Side-chain swaps in a nanobody against a bacterial ester cyclase

The target was a bacterial ester cyclase: MTNKEIVTQFFMDGYVHLNFNNLLNIIAEDYLDHSPCAARSNKECIDILKNTAANFSNMQIKICDLIEETDKVAVRVLFSCKHTGVIFNIPATNKNIQFEALEIFRISNGKIVESWGYWPDMSIKEQVMS

The starting nanobody, numbered sequentially like the target, was: QVQLQESGGGTVQPGGSLKLSCSAAPESFSSLDTVGWFRQAPGQEREFVAGILAFINLTYYADSVKGRFTISRDNAMNAVYLQMNSVKAEDTAVYYCAATFERERPDREGLYDYWGQGTQVTVSS

Computed backbone of the complex, before any changes:
């Protein structure tokens, strides 16, 4: 798999198909996530993804930009989903929400080893509270 | 400013259970994204125990307490709890509640804006 295909598969298996066992093959065991949730292993990353799936339903993604330079892939991804669990201490509202995220992944030996990412927390809060 | 207050400390036998509580004022825990429990034994550095994020109710545990301790948040009671089960002698420490408004991984001491005064837990036979 190319580095771009690995990153694409991360989003498809992690958010859309919820095929978490496949993610163990593409995320390094010592994976380091520099985002606020800050996973320190592939297993912690999968736990975060499982918790995400428990709070949102009908998750769809669109990869808007996918840019590779050396060992890094930058992605701009559009998420569309329904708010069905507790997020930011706000009970399920069943509202449909949409937001973009920007993430950078470093790939080594065919696996994701590091990432930097940010979700637009204020935009998400506004949509669920509106 | 937010003031945090721990309660529920005391003496417990090895293998026993204890529940610690943390309260916040004048703010409520519904507005605090990240809450953590830390502990410090005499002569030791303060260490992370457990944390909870408001984002997706994500919980984190130090390896030494995983499977034995449970962190939870009760917004109706305006409290965060640390349920300590199967306690061991090495769990003897002063336990501190800490909180911040920002979504952060909870095991980094330097990220917390507010700290409680601590509550003593002593595990003895």
């Amino acid at each position: 798999m190319t580095n771009k295909e690995i990153v694409t598969q991360f989003f498809m298996d992690g958010y859309v198909h919820l095929n978490f066992n496949n993610l163990l093959n593409i995320i390094a065991e010592d994976y380091l996530d520099h985002s606020p949730c800050a996973a320190r292993s592939n297993k912690e990353c999968i736990d975060i993804l499982k918790n995400t799936a428990a709070n949102f339903s009908n998750m769809q993604i669109k990869i808007c930009d996918l840019i590779e330079e050396t060992d890094k892939v930058a992605v701009r991804v559009l998420f569309s989903c329904k708010h069905t669990g507790v997020i930011f201490n706000i009970p399920a509202t069943n509202k449909n929400i949409q937001f973009e995220a920007l993430e950078i992944f470093r790939i080594s030996n065919g696996k994701i080893v590091e990432s930097w990412g940010y979700w637009p927390d204020m935009s998400i809060k506004e949509q669920v509270m509106s | 400013q937010v003031q945090l207050q721990e309660s529920g400390g005391g003496t417990v036998q090895p293998g026993g259970s204890l529940k610690l509580s943390c309260s916040a004022a004048p703010e409520s825990f519904s507005s605090l994204d990240t809450v953590g429990w830390f502990r410090q034994a005499p002569g030791q550095e303060r260490e992370f125990v457990a944390g909870i994020l408001a984002f997706i109710n994500l919980t984190y545990y130090a390896d030494s307490v995983k499977g034995r301790f449970t962190i939870s948040r009760d917004n109706a009671m305006n409290a965060v709890y640390l349920q300590m089960n199967s306690v061991k002698a090495e769990d003897t420490a002063v336990y501190y509640c800490a909180a911040t408004f920002e979504r952060e991984r909870p095991d980094r001491e330097g990220l917390y804006d507010y700290w409680g005064q601590g509550t003593q837990v002593t595990v003895s036979s």

All structures and changes in binding described here came from computation, not from experiment.

The first variant carried F29I+R105E, and computed binding went down sharply. The binder's Arg105 had hydrogen-bonded to the backbone of target Pro36 and Ala38 and formed a salt bridge with Glu44, whereas binder Phe29 only grazed target Asn89. The variant could not be placed reliably. Reversing the charge beside Glu44 seemed the likelier cause, though the paired swaps left that open.

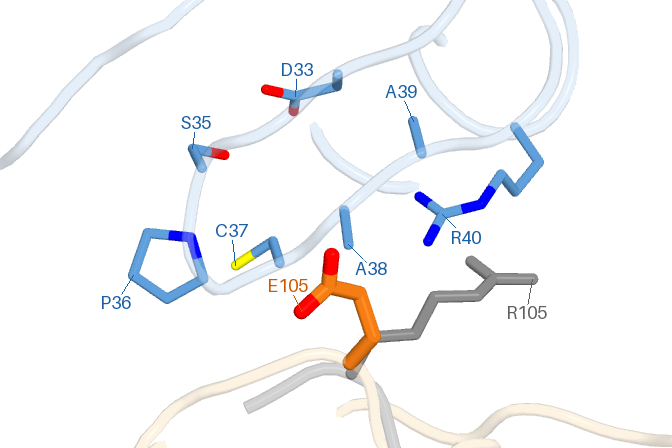
R105E, overlaid on the earlier pose, with the old side chain gray, the new one orange and target residues, including Pro36, Ala38 and Arg40, blue. Only one of the repeated predictions is pictured each time, with dashes for its possible hydrogen bonds; the text goes by what most predictions agree on, which may be fewer bonds.

With A54V+I56E, predicted affinity fell. Binder Ala54 had rested against target Phe88, their backbones hydrogen-bonded, and binder Ile56 had lain along target helix residues Asn51, Thr52 and Asn55. No dependable pose emerged. A branched valine may have crowded the backbone pairing, or glutamate may have been costly to bury against the helix.

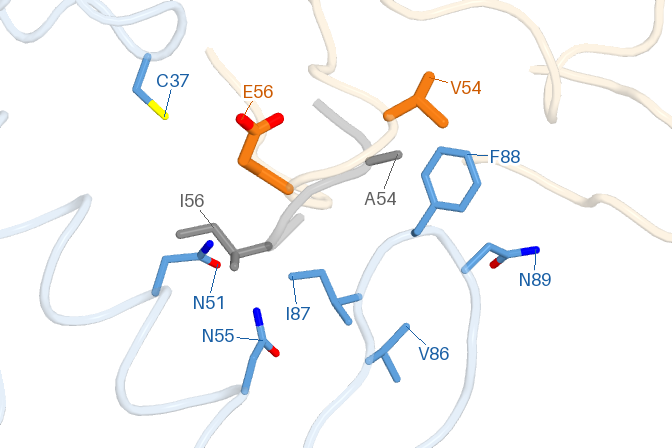
I56E and A54V with target Asn51, Asn55 and Phe88.

R105D, made alone, was computed to be strongly unfavorable. The model found no convincing placement, and this time the loss belonged to one position. Aspartate is short and negative, so it probably could neither reach along the target loop as arginine had nor sit comfortably near target Glu44.

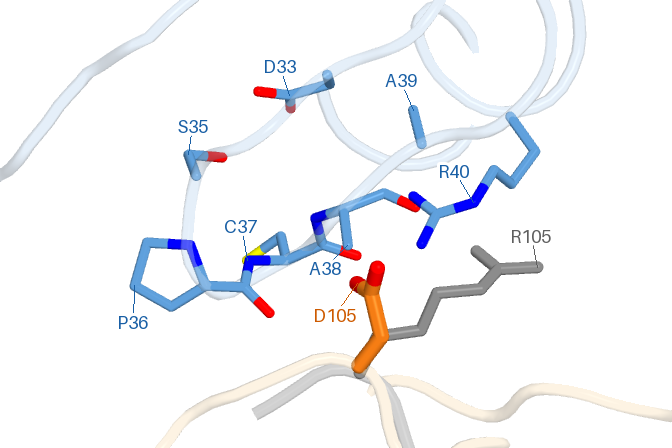
R105D, overlaid on the earlier pose, beside target Pro36, Ala38 and Arg40.

N57L made the nanobody less likely to bind, by the model. Binder Asn57, in CDR2, had only brushed target Asn51 and Val86, and the variant's pose was uncertain, so the contacts did not explain the loss.

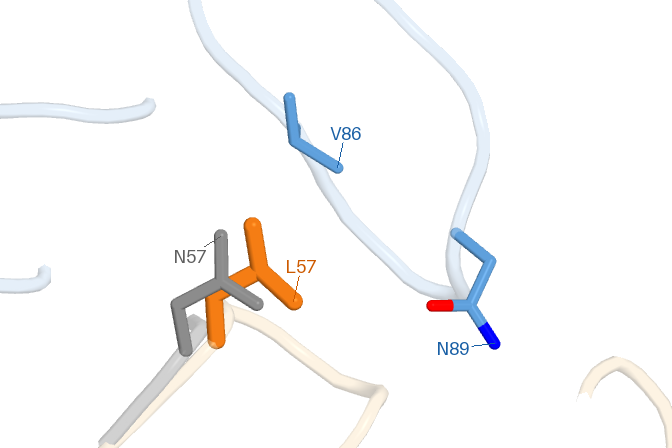
N57L with target Val86 and Asn89.

After S30D+I56G, computed binding was essentially unchanged. Binder residue 30 kept its hydrogen bond to target Asn89, which it made through its backbone. Gly56 gave up isoleucine's packing on the helix, but its backbone hydrogen-bonded to target Asn51 and Val86, perhaps in compensation. The starting design remained the incumbent.

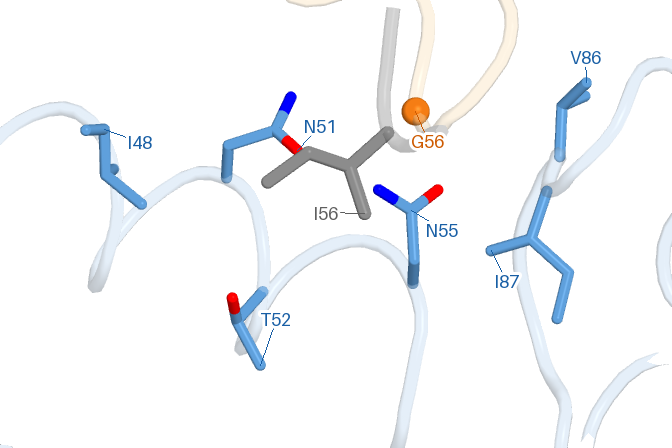
I56G among target Asn51, Thr52, Asn55 and Val86.

The pair F29Y+A54V lowered predicted affinity. The variant had no trustworthy pose in which to check binder residue 54 against target Phe88. Valine there had now appeared in two losing variants, hinting that space was tight, although neither isolated it.

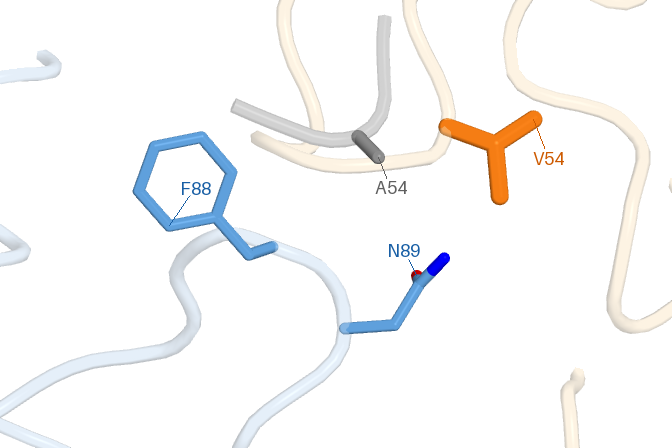
A54V beside target Phe88 and Asn89.

Next came Y60R, and computed binding went up. Binder Tyr60, in CDR2, had hydrogen-bonded to the backbone of target Cys37; arginine did the same and also reached the backbone of target Glu44. A long, positive hydrogen-bond donor plausibly suited this acidic neighborhood. Elsewhere, binder Leu53 settled against target Pro36, while binder Arg105 lost its bonds to target Pro36 and Ala38. This variant became the incumbent.

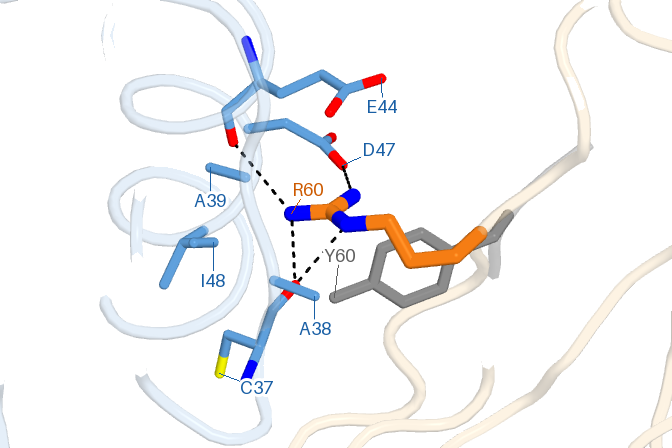
Y60R with target Cys37, Glu44 and Asp47.

On that background, I56L+R103K raised predicted affinity. Binder Leu56 lay against target Asn51 and Asn55, where isoleucine had touched Ile48 and Asn51, and its backbone gained a hydrogen bond to Asn51. In CDR3, Lys103 preserved arginine's contact with target Pro36 and salt bridge with Asp121, and also packed against that aspartate. Either conservative swap could have refined the fit, and both were carried forward.

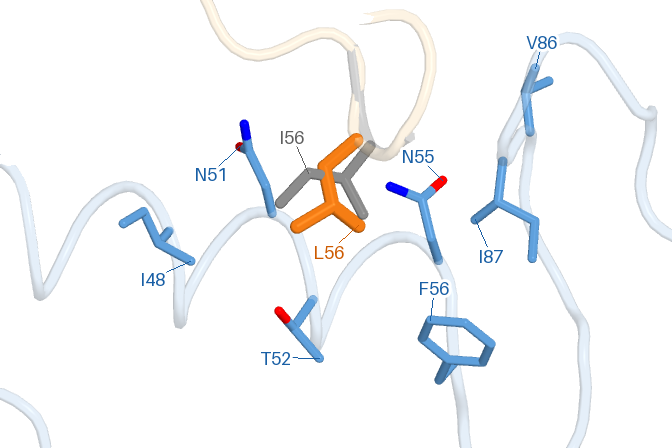
I56L beside target Ile48, Asn51 and Asn55.

R60Y+K103R restored two starting residues and was computed to be unfavorable. In the incumbent, binder Arg60 bonded to the backbone of target Cys37 and Ala38 and formed salt bridges with Glu44 and Asp47; tyrosine retained only the Cys37 bond. Binder Arg103 still paired with target Asp121. Given the earlier result for Y60R alone, losing Arg60 was the likelier cause.

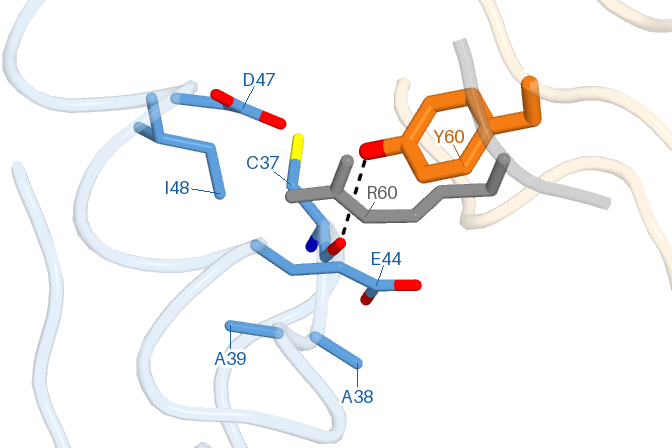
R60Y with target Cys37, Ala38, Glu44 and Asp47.

Computed binding went down with F29W+R105E. Binder Trp29 lost the backbone hydrogen bond that Phe29 by then made to target Asn89. The incumbent's Arg105 bonded to the backbone of target Asp33, His34 and Ser35, whereas glutamate bonded to the Cys37 backbone and paired with target Arg40. The new salt bridge apparently did not cover the losses, perhaps because a carboxylate cannot donate hydrogen bonds to backbone carbonyls as arginine can.

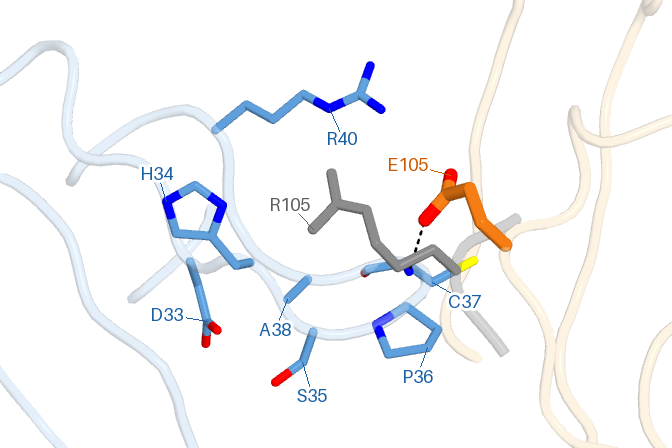
R105E along the target loop, including Asp33, His34, Ser35, Cys37 and Arg40.

The variant D33I+A54F was far less likely to bind, by the model. Binder Phe54 lay against target Asn89, having lost both alanine's packing and its backbone pairing with target Phe88. Binder Ile33 made no lasting contact, where aspartate had skimmed Phe88. This again suggested that position 54 needed to be small, though removing Asp33 may also have mattered.

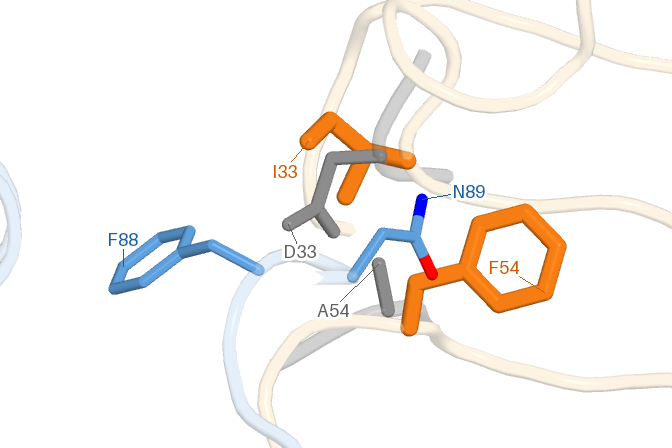
A54F and D33I with target Phe88 and Asn89.

L32V left predicted affinity about level. Both leucine and valine at this CDR1 position reached target Asn89 through the binder's backbone, which probably made the side chain less important. The incumbent stayed.

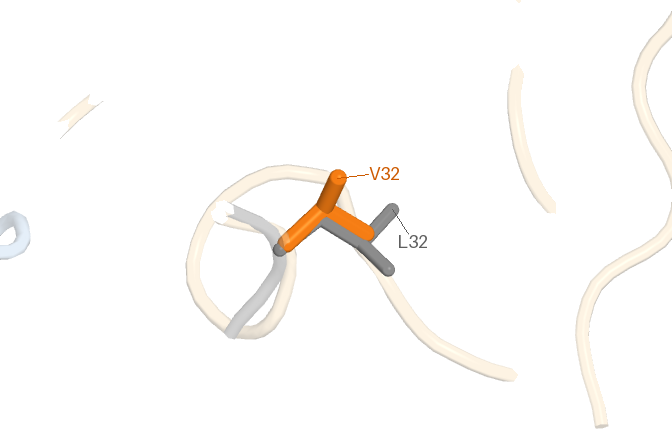
L32V, with no target residue near enough to be drawn.

When V35L+F101D+E102T+G110E were introduced together, computed binding went up. None of the new residues held a steady contact with the target, and of the old ones only Glu102 had grazed target Lys125. Elsewhere, binder Asp33 gained a salt bridge with Lys125, and both it and binder Lys103 packed against target Phe88, although binder Leu32, Leu56 and Arg60 lost contacts. The benefit may have been indirect, through a reshaped CDR3, and no single swap could be credited. All four entered the incumbent.

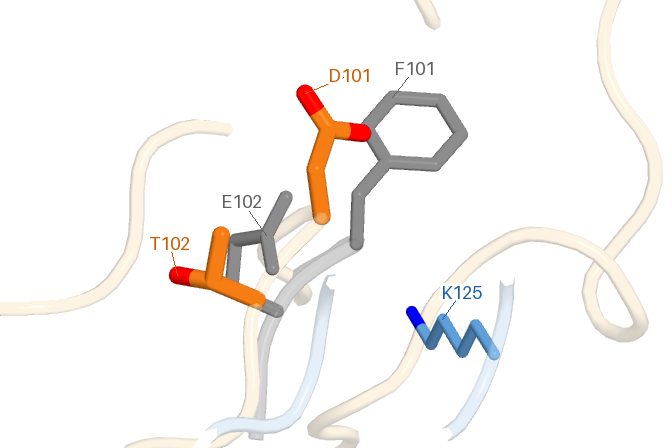
E102T and F101D with target Lys125.

With the single swap F55L, predicted affinity fell steeply. Binder Phe55 had nestled among target Cys37, Phe88 and Trp119 while pairing with the backbone of Phe88. Leucine kept only the packing against Phe88, and binder Asp33 and Lys103 lost their hold on that ring. Hydrophobicity alone seemed insufficient here: the site probably called for a broad aromatic side chain.

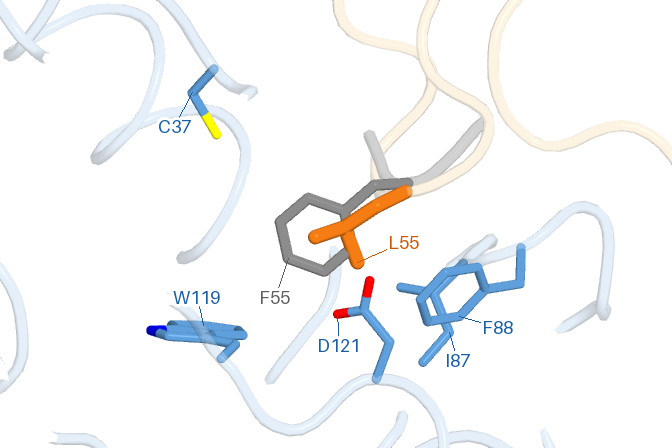
F55L among target Cys37, Phe88 and Trp119.

S30A+L56Y+L58F+R60S was computed to be highly unfavorable. Binder Ser30 had bonded through its backbone to target Asn89, Leu56 had lined the target helix, Leu58 had touched target Cys37 and Ile48, and Arg60 had bonded to the target backbone at Cys37 and Ala38. Larger rings may have crowded the helix, and serine lacked arginine's reach, but without a reliable pose or separate swaps the cause stayed unresolved.

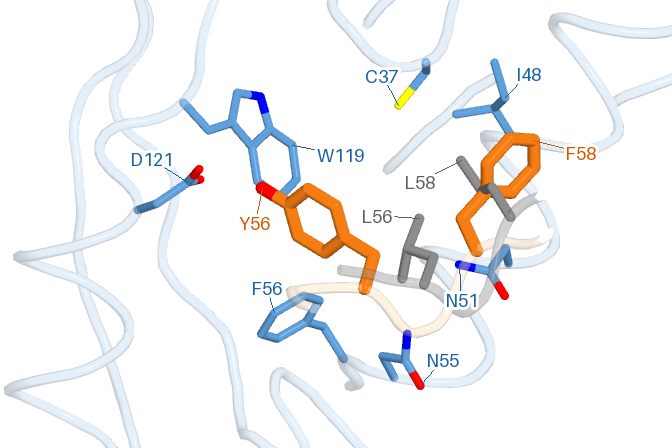
L56Y and L58F with target Cys37, Ile48, Asn51 and Asn55.

The best design overall carried V35L+I56L+Y60R+F101D+E102T+R103K+G110E. By the model it was far more likely to bind than the start, with moderate confidence in the predicted interface. Its sequence was: QVQLQESGGGTVQPGGSLKLSCSAAPESFSSLDTLGWFRQAPGQEREFVAGILAFLNLTRYADSVKGRFTISRDNAMNAVYLQMNSVKAEDTAVYYCAATDTKERPDREELYDYWGQGTQVTVSS

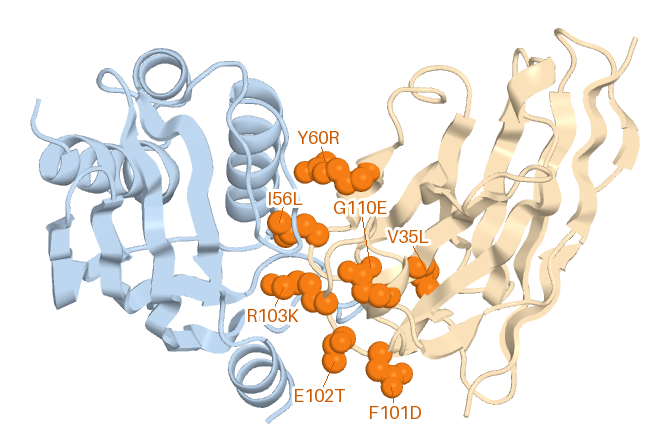
The final complex, with the target pale blue, the binder pale orange and side chains that differ from the start as orange spheres.

Against this target, the predictions favored an interface built around the binder's CDR2: aromatic Phe55 against target Phe88 and Trp119, and a small residue at 54, both paired with the Phe88 backbone. Leucines at binder positions 56 and 58 covered the target helix, though glycine at 56 was tolerated in one combination. Around this core, the model preferred long, positive binder side chains: Arg60 at the backbone of target Cys37 and Ala38, Arg105 along target Asp33 to Ser35, and a basic residue at 103 facing target Asp121. Binder Asp33 supplied an acidic partner for target Lys125, while binder positions 30 and 32 accepted the swaps tried.

The clearest things to avoid, by these predictions, were losing the ring at binder position 55, placing an acid at 105 and putting leucine at 57. Extra bulk at 54, glutamate at 56, aromatics at 56 and 58, and replacing Arg60 also looked unfavorable, but were seen only alongside other swaps.